A binder at this site on the bacterial transcriptional coactivator p15 (PC4) C-terminal domain-containing protein faced a chemically mixed surface. Its strands and loops presented hydrophobic side chains and polar backbone beside charged groups, which are costly to strip of water unless they gain a partner.

Target sequence: MSDLKYEIKKSIGVIGEGTKGWKKEVNLVSWNERKPKLDIRDWDENHEKMGRGITLSRSEVEELKKLLVAFDPEEMEA

Starting nanobody (VHH, 120 residues): EVQLVESGGGLVQPGGSLTLSCAASGFTFSYYWMAWYRQAPGKKRELVAGVDPFGSTDYMDSVKGRFTISRDNAKNSVYLQMNSLRAEDTAVYYCAAMSWIFDSDDKDYWGQGTLVTVSS

Predicted structure:
Amino acid sequence: MSDLKYEIKKSIGVIGEGTKGWKKEVNLVSWNERKPKLDIRDWDENHEKMGRGITLSRSEVEELKKLLVAFDPEEMEA
Amino acid sequence: EVQLVESGGGLVQPGGSLTLSCAASGFTFSYYWMAWYRQAPGKKRELVAGVDPFGSTDYMDSVKGRFTISRDNAKNSVYLQMNSLRAEDTAVYYCAAMSWIFDSDDKDYWGQGTLVTVSS
């Protein structure tokens, strides 16, 4: 296994479910003993395996929140 | 100071083989997604192969079955074994190190490139 270290500091929620117990989660995560940041990625049931995803700074979260409030998901059906 | 130093490029005939090497220093190698990119004259740079911190690999379609990426975390090195080379593989090949967790506070690093020429 990799030397990559992580600790989920807070579970925010699940935004999607995959197969075999994998879920797309939003969490507050400390990677490599750094200050926790908001993290979006797929995790298995026991948080032992994860997919590639994204880690967001506070300012990136603030901007993403504004963009998502303005975005209508019905645009994805065009 | 971060360095990615590629080696192993050269001139080879079609159907031949080359091994590219990339020696890394100045950052925690095992935390990074390591990759080979290539750029032919007049073309956009394209991802050839990548290997994540867990050893899982991914390849562009045109090199699957011919190229193999590997990493050695103890030697801070990544390799590209290129077999069954074709003229279309001619390019400058770049070693890259990118944040696996995709955190904008992490820097991406690039080597200077090594030229691979496949010609009769």
């Amino acid at each position: 296994m990799s030397d990559l270290k992580y600790e989920i500091k807070k579970s925010i929620g699940v935004i999607g479910e995959g197969t075999k117990g994998w879920k797309k989660e939003v969490n507050l995560v400390s990677w490599n003993e750094r200050k926790p940041k908001l993290d979006i990625r797929d995790w298995d049931e026991n948080h032992e395996k994860m997919g590639r995803g994204i880690t967001l700074s506070r300012s990136e979260v603030e901007e993403l929140k504004k963009l998502l409030v303005a975005f209508d998901p019905e645009e994805m059906e065009a | 100071e971060v360095q990615l130093v590629e080696s192993g490029g050269g001139l080879v005939q079609p159907g031949g083989s080359l091994t590219l090497s990339c020696a890394a220093s100045g950052f925690t190698f095992s935390y990074y997604w390591m990759a080979w990119y290539r750029q032919a004259p007049g073309k956009k740079r394209e991802l050839v192969a990548g290997v994540d911190p867990f050893g899982s690999t991914d390849y562009m379609d045109s090199v699957k079955g011919r190229f193999t990426i590997s990493r050695d975390n103890a030697k801070n090195s990544v390799y590209l074994q290129m077999n069954s080379l074709r003229a279309e593989d001619t390019a400058v090949y770049y070693c890259a190190a990118m944040s696996w967790i995709f955190d904008s506070d992490d820097k991406d690093y690039w080597g200077q490139g090594t030229l691979v020429t496949v010609s009769s």

Residues are numbered sequentially along each chain, not by an antibody scheme. All structures and outcomes were computed, and experiments might show otherwise.

## Variant 1: W100E and I101V

Together, W100E and I101V in CDR3 were predicted to weaken binding greatly. In the starting design, binder Trp100 lay against target Arg52, while Ile101 touched target Trp31 and hydrogen-bonded through its backbone to Arg41 and Thr55. The variant could not be placed reliably, so its contacts were unknown. The start remained the running best.

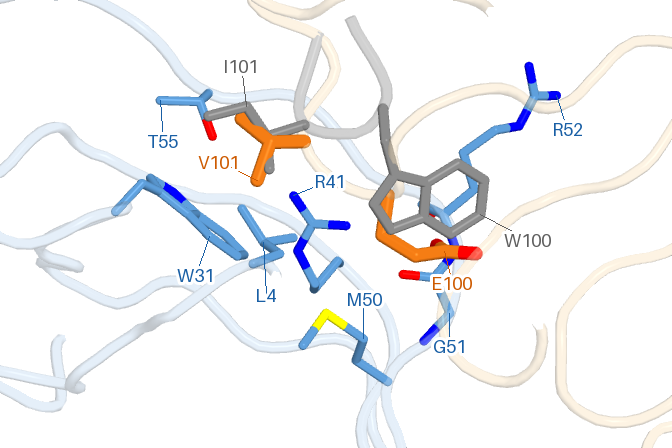
W100E and I101V near target Trp31, Arg52 and Thr55, with old side chains gray, new ones orange and target residues blue. Here and below, any dashes link polar atoms that lie close in one sampled model; only those that persist from model to model count as bonds in the text.

## Variant 2: I101V

I101V alone was modelled as unfavorable for binding. No dependable structure emerged, but valine is a carbon shorter than isoleucine and may have reached target Trp31 less well. The loss was smaller than in the paired variant, suggesting that W100E had added a cost of its own.

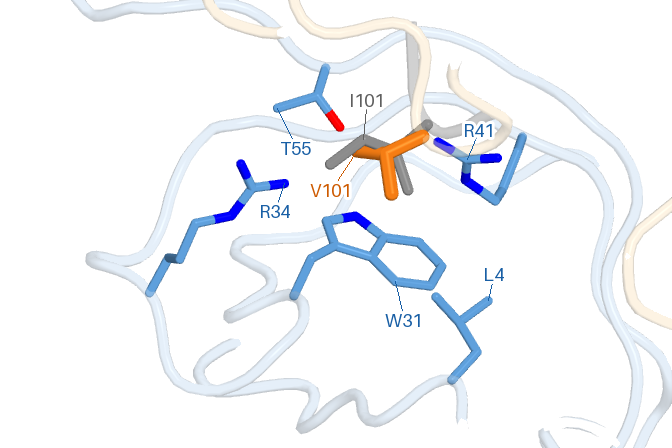
I101V near target Leu4, Trp31, Arg41 and Thr55.

## Variant 3: Y31G

Predicted binding with Y31G improved, making this the running best. Tyr31 in CDR1 had rested against target Asp3, Leu4 and Asn32, whereas glycine only grazed Leu4 and Asn32. Binder Ser30 and Trp100 now reached target Leu4, and binder Thr28 met Asn32, although Phe54 left target Ser2 and Ile101 lost its backbone bond to target Thr55. Removing the ring may have let neighboring residues settle closer.

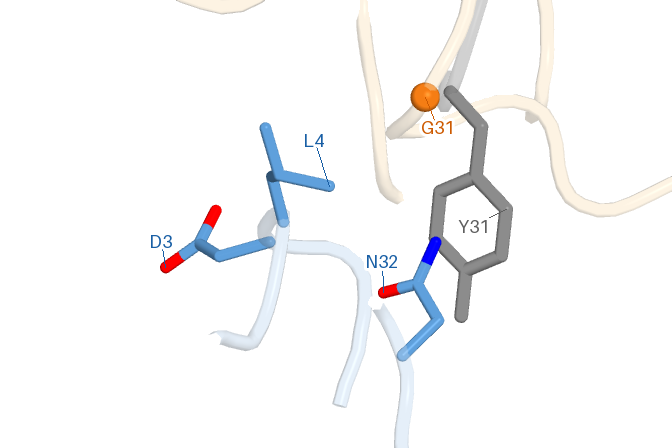
Y31G beside target Asp3, Leu4 and Asn32.

## Variant 4: S30T and S99N

The variant with S30T and S99N was computed to be strongly detrimental to binding and was dropped. Ser30 in CDR1 had touched target Asp3 and Leu4, and Ser99 in CDR3 had only brushed target Arg52. Both replacements are larger, so crowding was possible, but there was no trustworthy pose to confirm it.

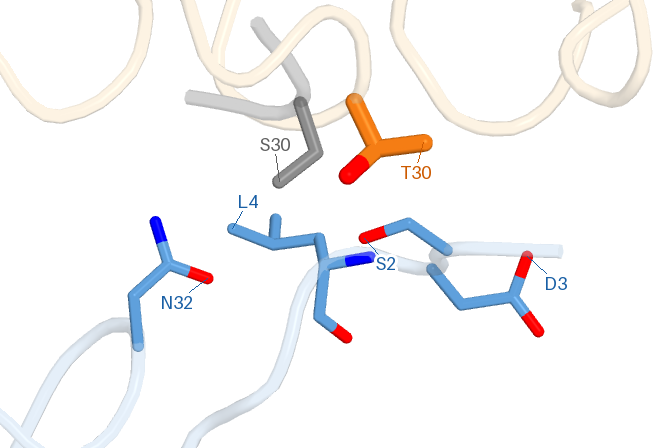
S30T beside target Ser2, Asp3, Leu4 and Asn32.

## Variant 5: D103N

Given D103N, the variant was expected to fall short of the running best. Asp103 in CDR3 had formed a salt bridge with target Lys37. Asparagine, similar in shape but neutral, kept only the contact with target Thr55. The bridges from binder Asp105 to Lys37 and from Asp106 to target Arg34 also disappeared. Lost charge pairing probably outweighed the gains, which included a bridge from binder Asp108 to target Arg52.

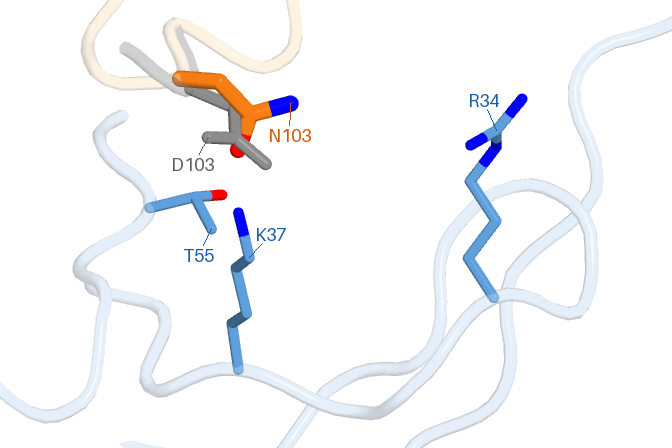
D103N near target Arg34, Lys37 and Thr55.

## Variant 6: I101Q

I101Q sharply weakened predicted binding. In the running best, Ile101 sat against target Leu4 and Trp31. The variant gave no reliable complex, but a polar amide would plausibly suit these hydrophobic neighbors poorly, surrendering water for little return. Isoleucine was retained.

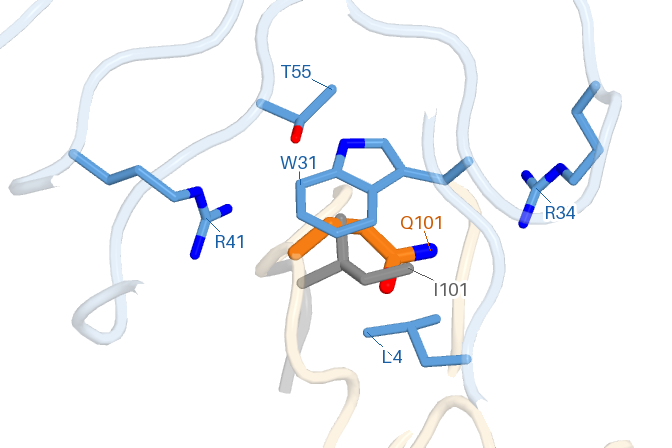
I101Q near target Leu4, Trp31, Arg41 and Thr55.

## Variant 7: S30G and S104T

S30G with S104T was highly unfavorable in the predictions, and neither was kept. Binder Ser30 had contacted target Asp3 and Leu4, while Ser104 in CDR3 had hydrogen-bonded to Glu60 on a target helix. Glycine removes a side chain, and threonine's methyl could misdirect the hydroxyl. The binding geometry was unresolved, and the changes could not be judged separately.

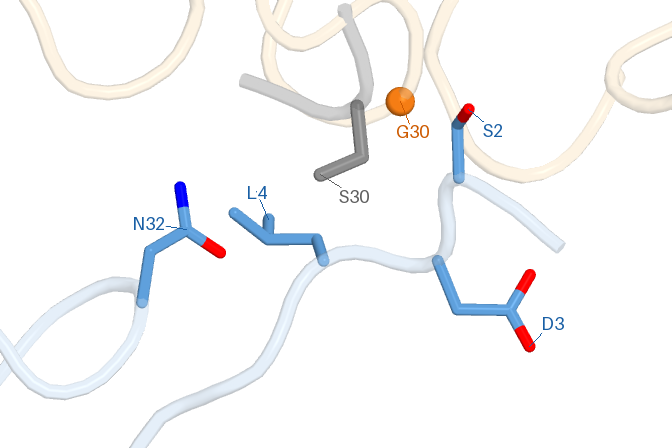
S30G beside target Ser2, Asp3, Leu4 and Asn32.

## Variant 8: I101P and S104E

Modelled binding with I101P and S104E worsened greatly, leaving the running best unchanged. Proline restricts the backbone and lacks an amide hydrogen, a possible liability where Ile101 had bonded through its backbone to target Arg41. Glutamate at binder position 104 could have repelled target Glu60, the serine's former partner. Without a credible pose, both explanations remained inferences.

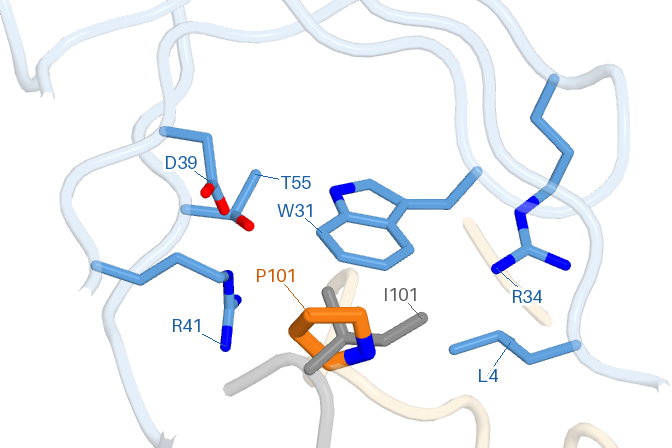
I101P near target Trp31, Asp39, Arg41 and Thr55.

## Variant 9: S99Y

For S99Y, the computed verdict was severely detrimental, and serine stayed. Binder Ser99 had made only glancing contact with target Arg52, which did not explain so large a loss, and the variant found no well-defined position on the target. A bulky ring may have disturbed the shape of CDR3.

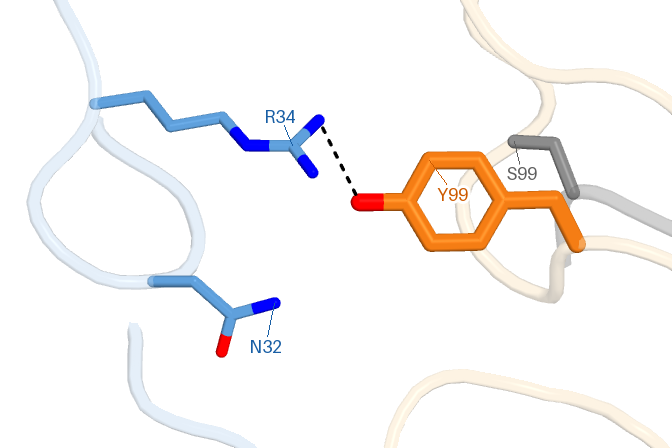
S99Y near target Asn32 and Arg34.

## Variant 10: F102G

Given F102G, the variant was expected to surpass the running best, and the change was carried forward with Y31G. Phe102 in CDR3 had lain against target Gly53 and Ile54. Glycine gave up that packing but preserved the backbone hydrogen bond to target Thr55. Binder Ile101 gained contact with Thr55, while Thr28 left target Asn32. The backbone seemed to matter more than the ring, and glycine's flexibility may have eased its fit against the target strand.

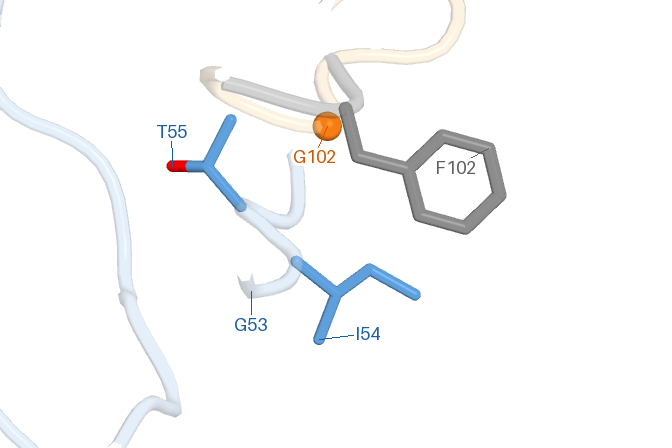
F102G beside target Gly53, Ile54 and Thr55.

## Variant 11: G31I and W100Q

G31I and W100Q together were predicted to weaken binding substantially and were not retained. Binder Ile31 packed against target Leu4, which glycine had scarcely reached. Trp100 had covered target Met50, Gly51 and Arg52, whereas glutamine packed only against Arg52, hydrogen-bonding to the Gly51 backbone and, through its own backbone, to Arg41. The bridge from binder Asp103 to target Arg34 was also lost. Removing the broad indole may have been costly, but its effect was not isolated.

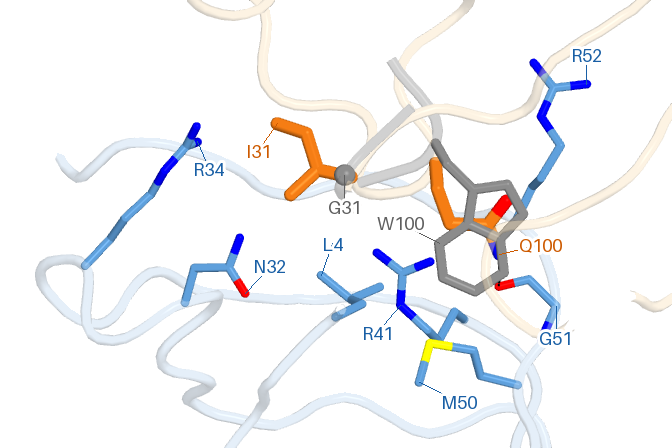
G31I and W100Q near target Leu4, Asn32, Met50, Gly51 and Arg52.

## Variant 12: G31F

G31F was modelled as very unfavorable, so glycine remained. Where glycine had skimmed target Leu4 and Asn32, phenylalanine pressed against both and reached Trp31 and Arg34. Binder Ile101, however, lost its packing against target Thr55. The ring may have shifted CDR3, although the contacts did not clearly account for the size of the loss.

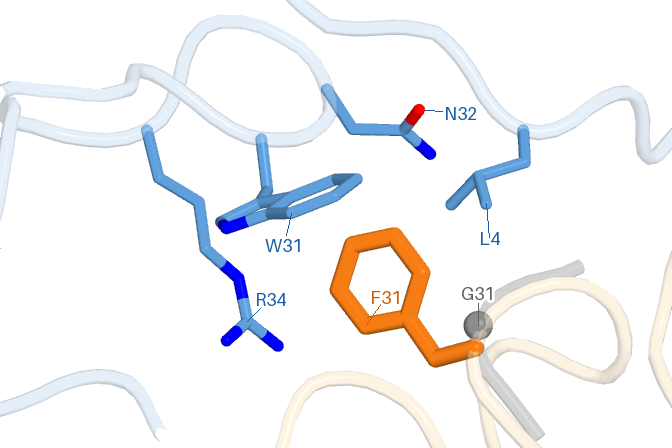
G31F near target Leu4, Trp31, Asn32 and Arg34.

## Variant 13: W100M and D106Y

Predicted binding with W100M and D106Y worsened sharply, and the pair was set aside. Binder Met100 kept tryptophan's contacts with target Gly51 and Arg52 and added a backbone bond to Arg41, but missed Met50. In CDR3, Tyr106 exchanged a salt bridge with target Arg34 for hydrogen bonds to Asn32 and Arg34. Binder Ser30 and Pro53 also lost packing against target Leu4. Reduced packing, the missing charge or both could have been responsible.

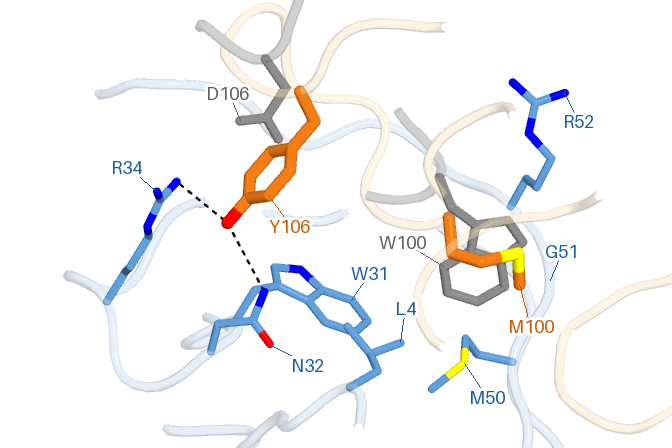
W100M and D106Y near target Asn32, Arg34, Met50 and Arg52.

## Variant 14: G31Y and D105S

The combination of G31Y and D105S was computed to be beneficial and became the running best. Restored Tyr31 lay against target Asp3, Leu4 and Asn32 and hydrogen-bonded to Asn32. Ser105 in CDR3 gave up aspartate's bridge to target Lys37 and had no lasting partner. Binder Ser30 gained a hydrogen bond to target Asp3, and binder Pro53 and Phe54 engaged target Ser2.

Because removing Tyr31 had helped earlier, its value may have depended on the altered CDR3, or D105S may have supplied the gain. This variant could not distinguish the two.

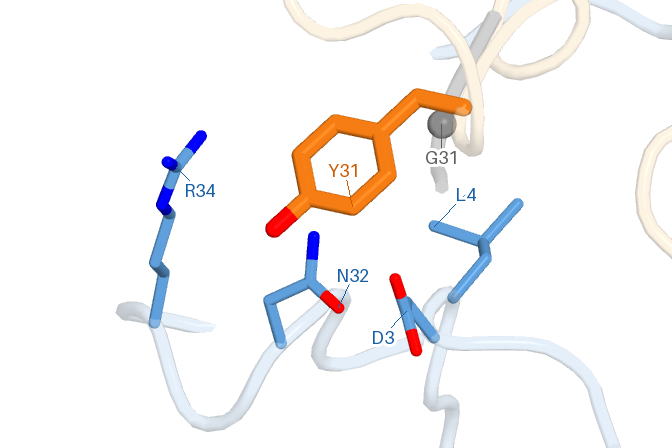
G31Y beside target Asp3, Leu4, Asn32 and Arg34.

## Variant 15: F54I

Given F54I, the variant was expected to fall far short of the running best. Phe54 in CDR2 had spanned target Ser2, Leu4, Tyr6 and Met50, while isoleucine reached only Lys49 and Met50. The hydrogen bonds from binder Ser30 and Tyr31 to target Asp3 and Asn32 also vanished. The flat ring appeared to link the target's N-terminal segment and Met50 loop in a way that a shorter, branched side chain could not.

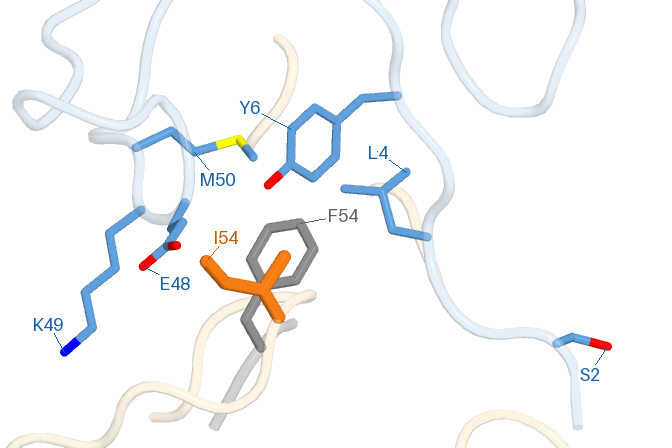
F54I near target Ser2, Leu4, Tyr6, Lys49 and Met50.

## Variant 16: M98D and D103Q

M98D with D103Q, both in CDR3, weakened predicted binding and was not kept. Asp98 preserved methionine's contact with target Arg52 and added a salt bridge. Gln103 replaced the bridge to target Lys37 with a hydrogen bond and lost contact with Thr55, while binder Ser30 left target Asp3. As with D103N, neutralizing position 103 was a plausible cost, though M98D could have contributed.

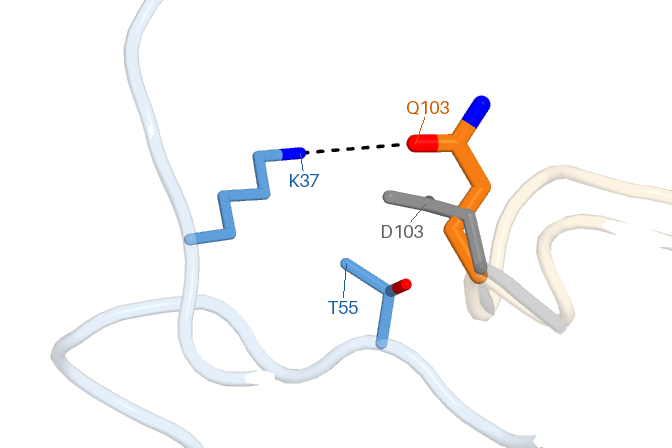
D103Q beside target Lys37 and Thr55.

## Variant 17: Y31F and I101G

Y31F with I101G was predicted to be strongly unfavorable. Binder Tyr31, which had hydrogen-bonded to target Asn32, lost its hydroxyl, and position 101 lost the side chain that had met target Leu4, Trp31 and Thr55. No reliable structure resulted. The outcome agreed with the earlier sensitivity of Ile101 but could not be assigned to it alone.

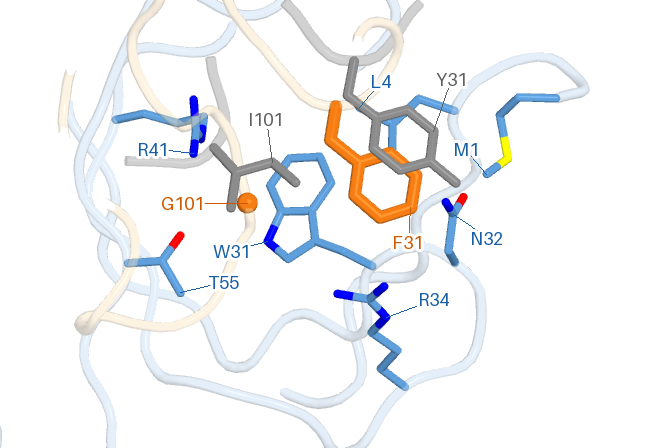
Y31F and I101G near target Leu4, Trp31, Asn32 and Thr55.

## The best design and the target's preferences

Variant 14 ranked highest overall, with predicted binding far better than the start and a confidently modelled interface. With position 31 back to tyrosine, it differed from the start only by F102G and D105S.

Final sequence: EVQLVESGGGLVQPGGSLTLSCAASGFTFSYYWMAWYRQAPGKKRELVAGVDPFGSTDYMDSVKGRFTISRDNAKNSVYLQMNSLRAEDTAVYYCAAMSWIGDSSDKDYWGQGTLVTVSS

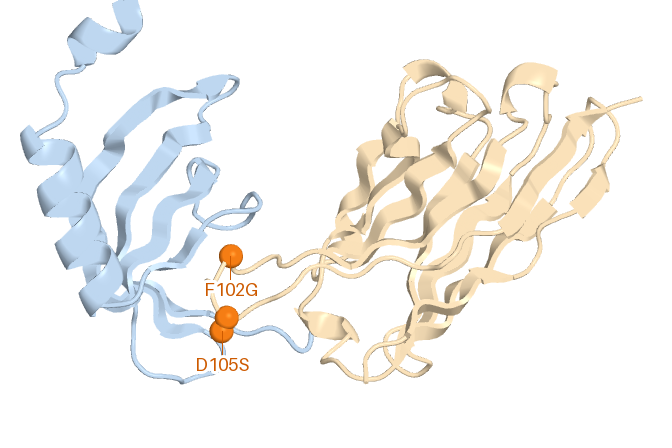
The final complex, with the target pale blue, the binder pale orange and the changes F102G and D105S marked by orange spheres.

The predictions favored a CDR3 whose backbone bonded to target Arg41 and Thr55, with isoleucine at binder position 101 against target Leu4 and Trp31, and glycine rather than phenylalanine at 102. They also favored an aromatic ring at binder position 54 and a negative charge at 103 facing target Lys37. Paired changes gave less direct support to Trp100 over the target's Met50 to Arg52 loop, Ser30 beside target Asp3, Ser104 beside target Glu60, and serine at 105. Binder position 31 accepted glycine or tyrosine, depending on the accompanying changes.

The changes to avoid, by these predictions, were a shorter or polar side chain at 101, a neutral amide at 103, isoleucine at 54, tyrosine at 99 and phenylalanine at 31. Added contact alone was a poor guide, and the target seemed to reward side chains that fitted without displacing the rest of the interface.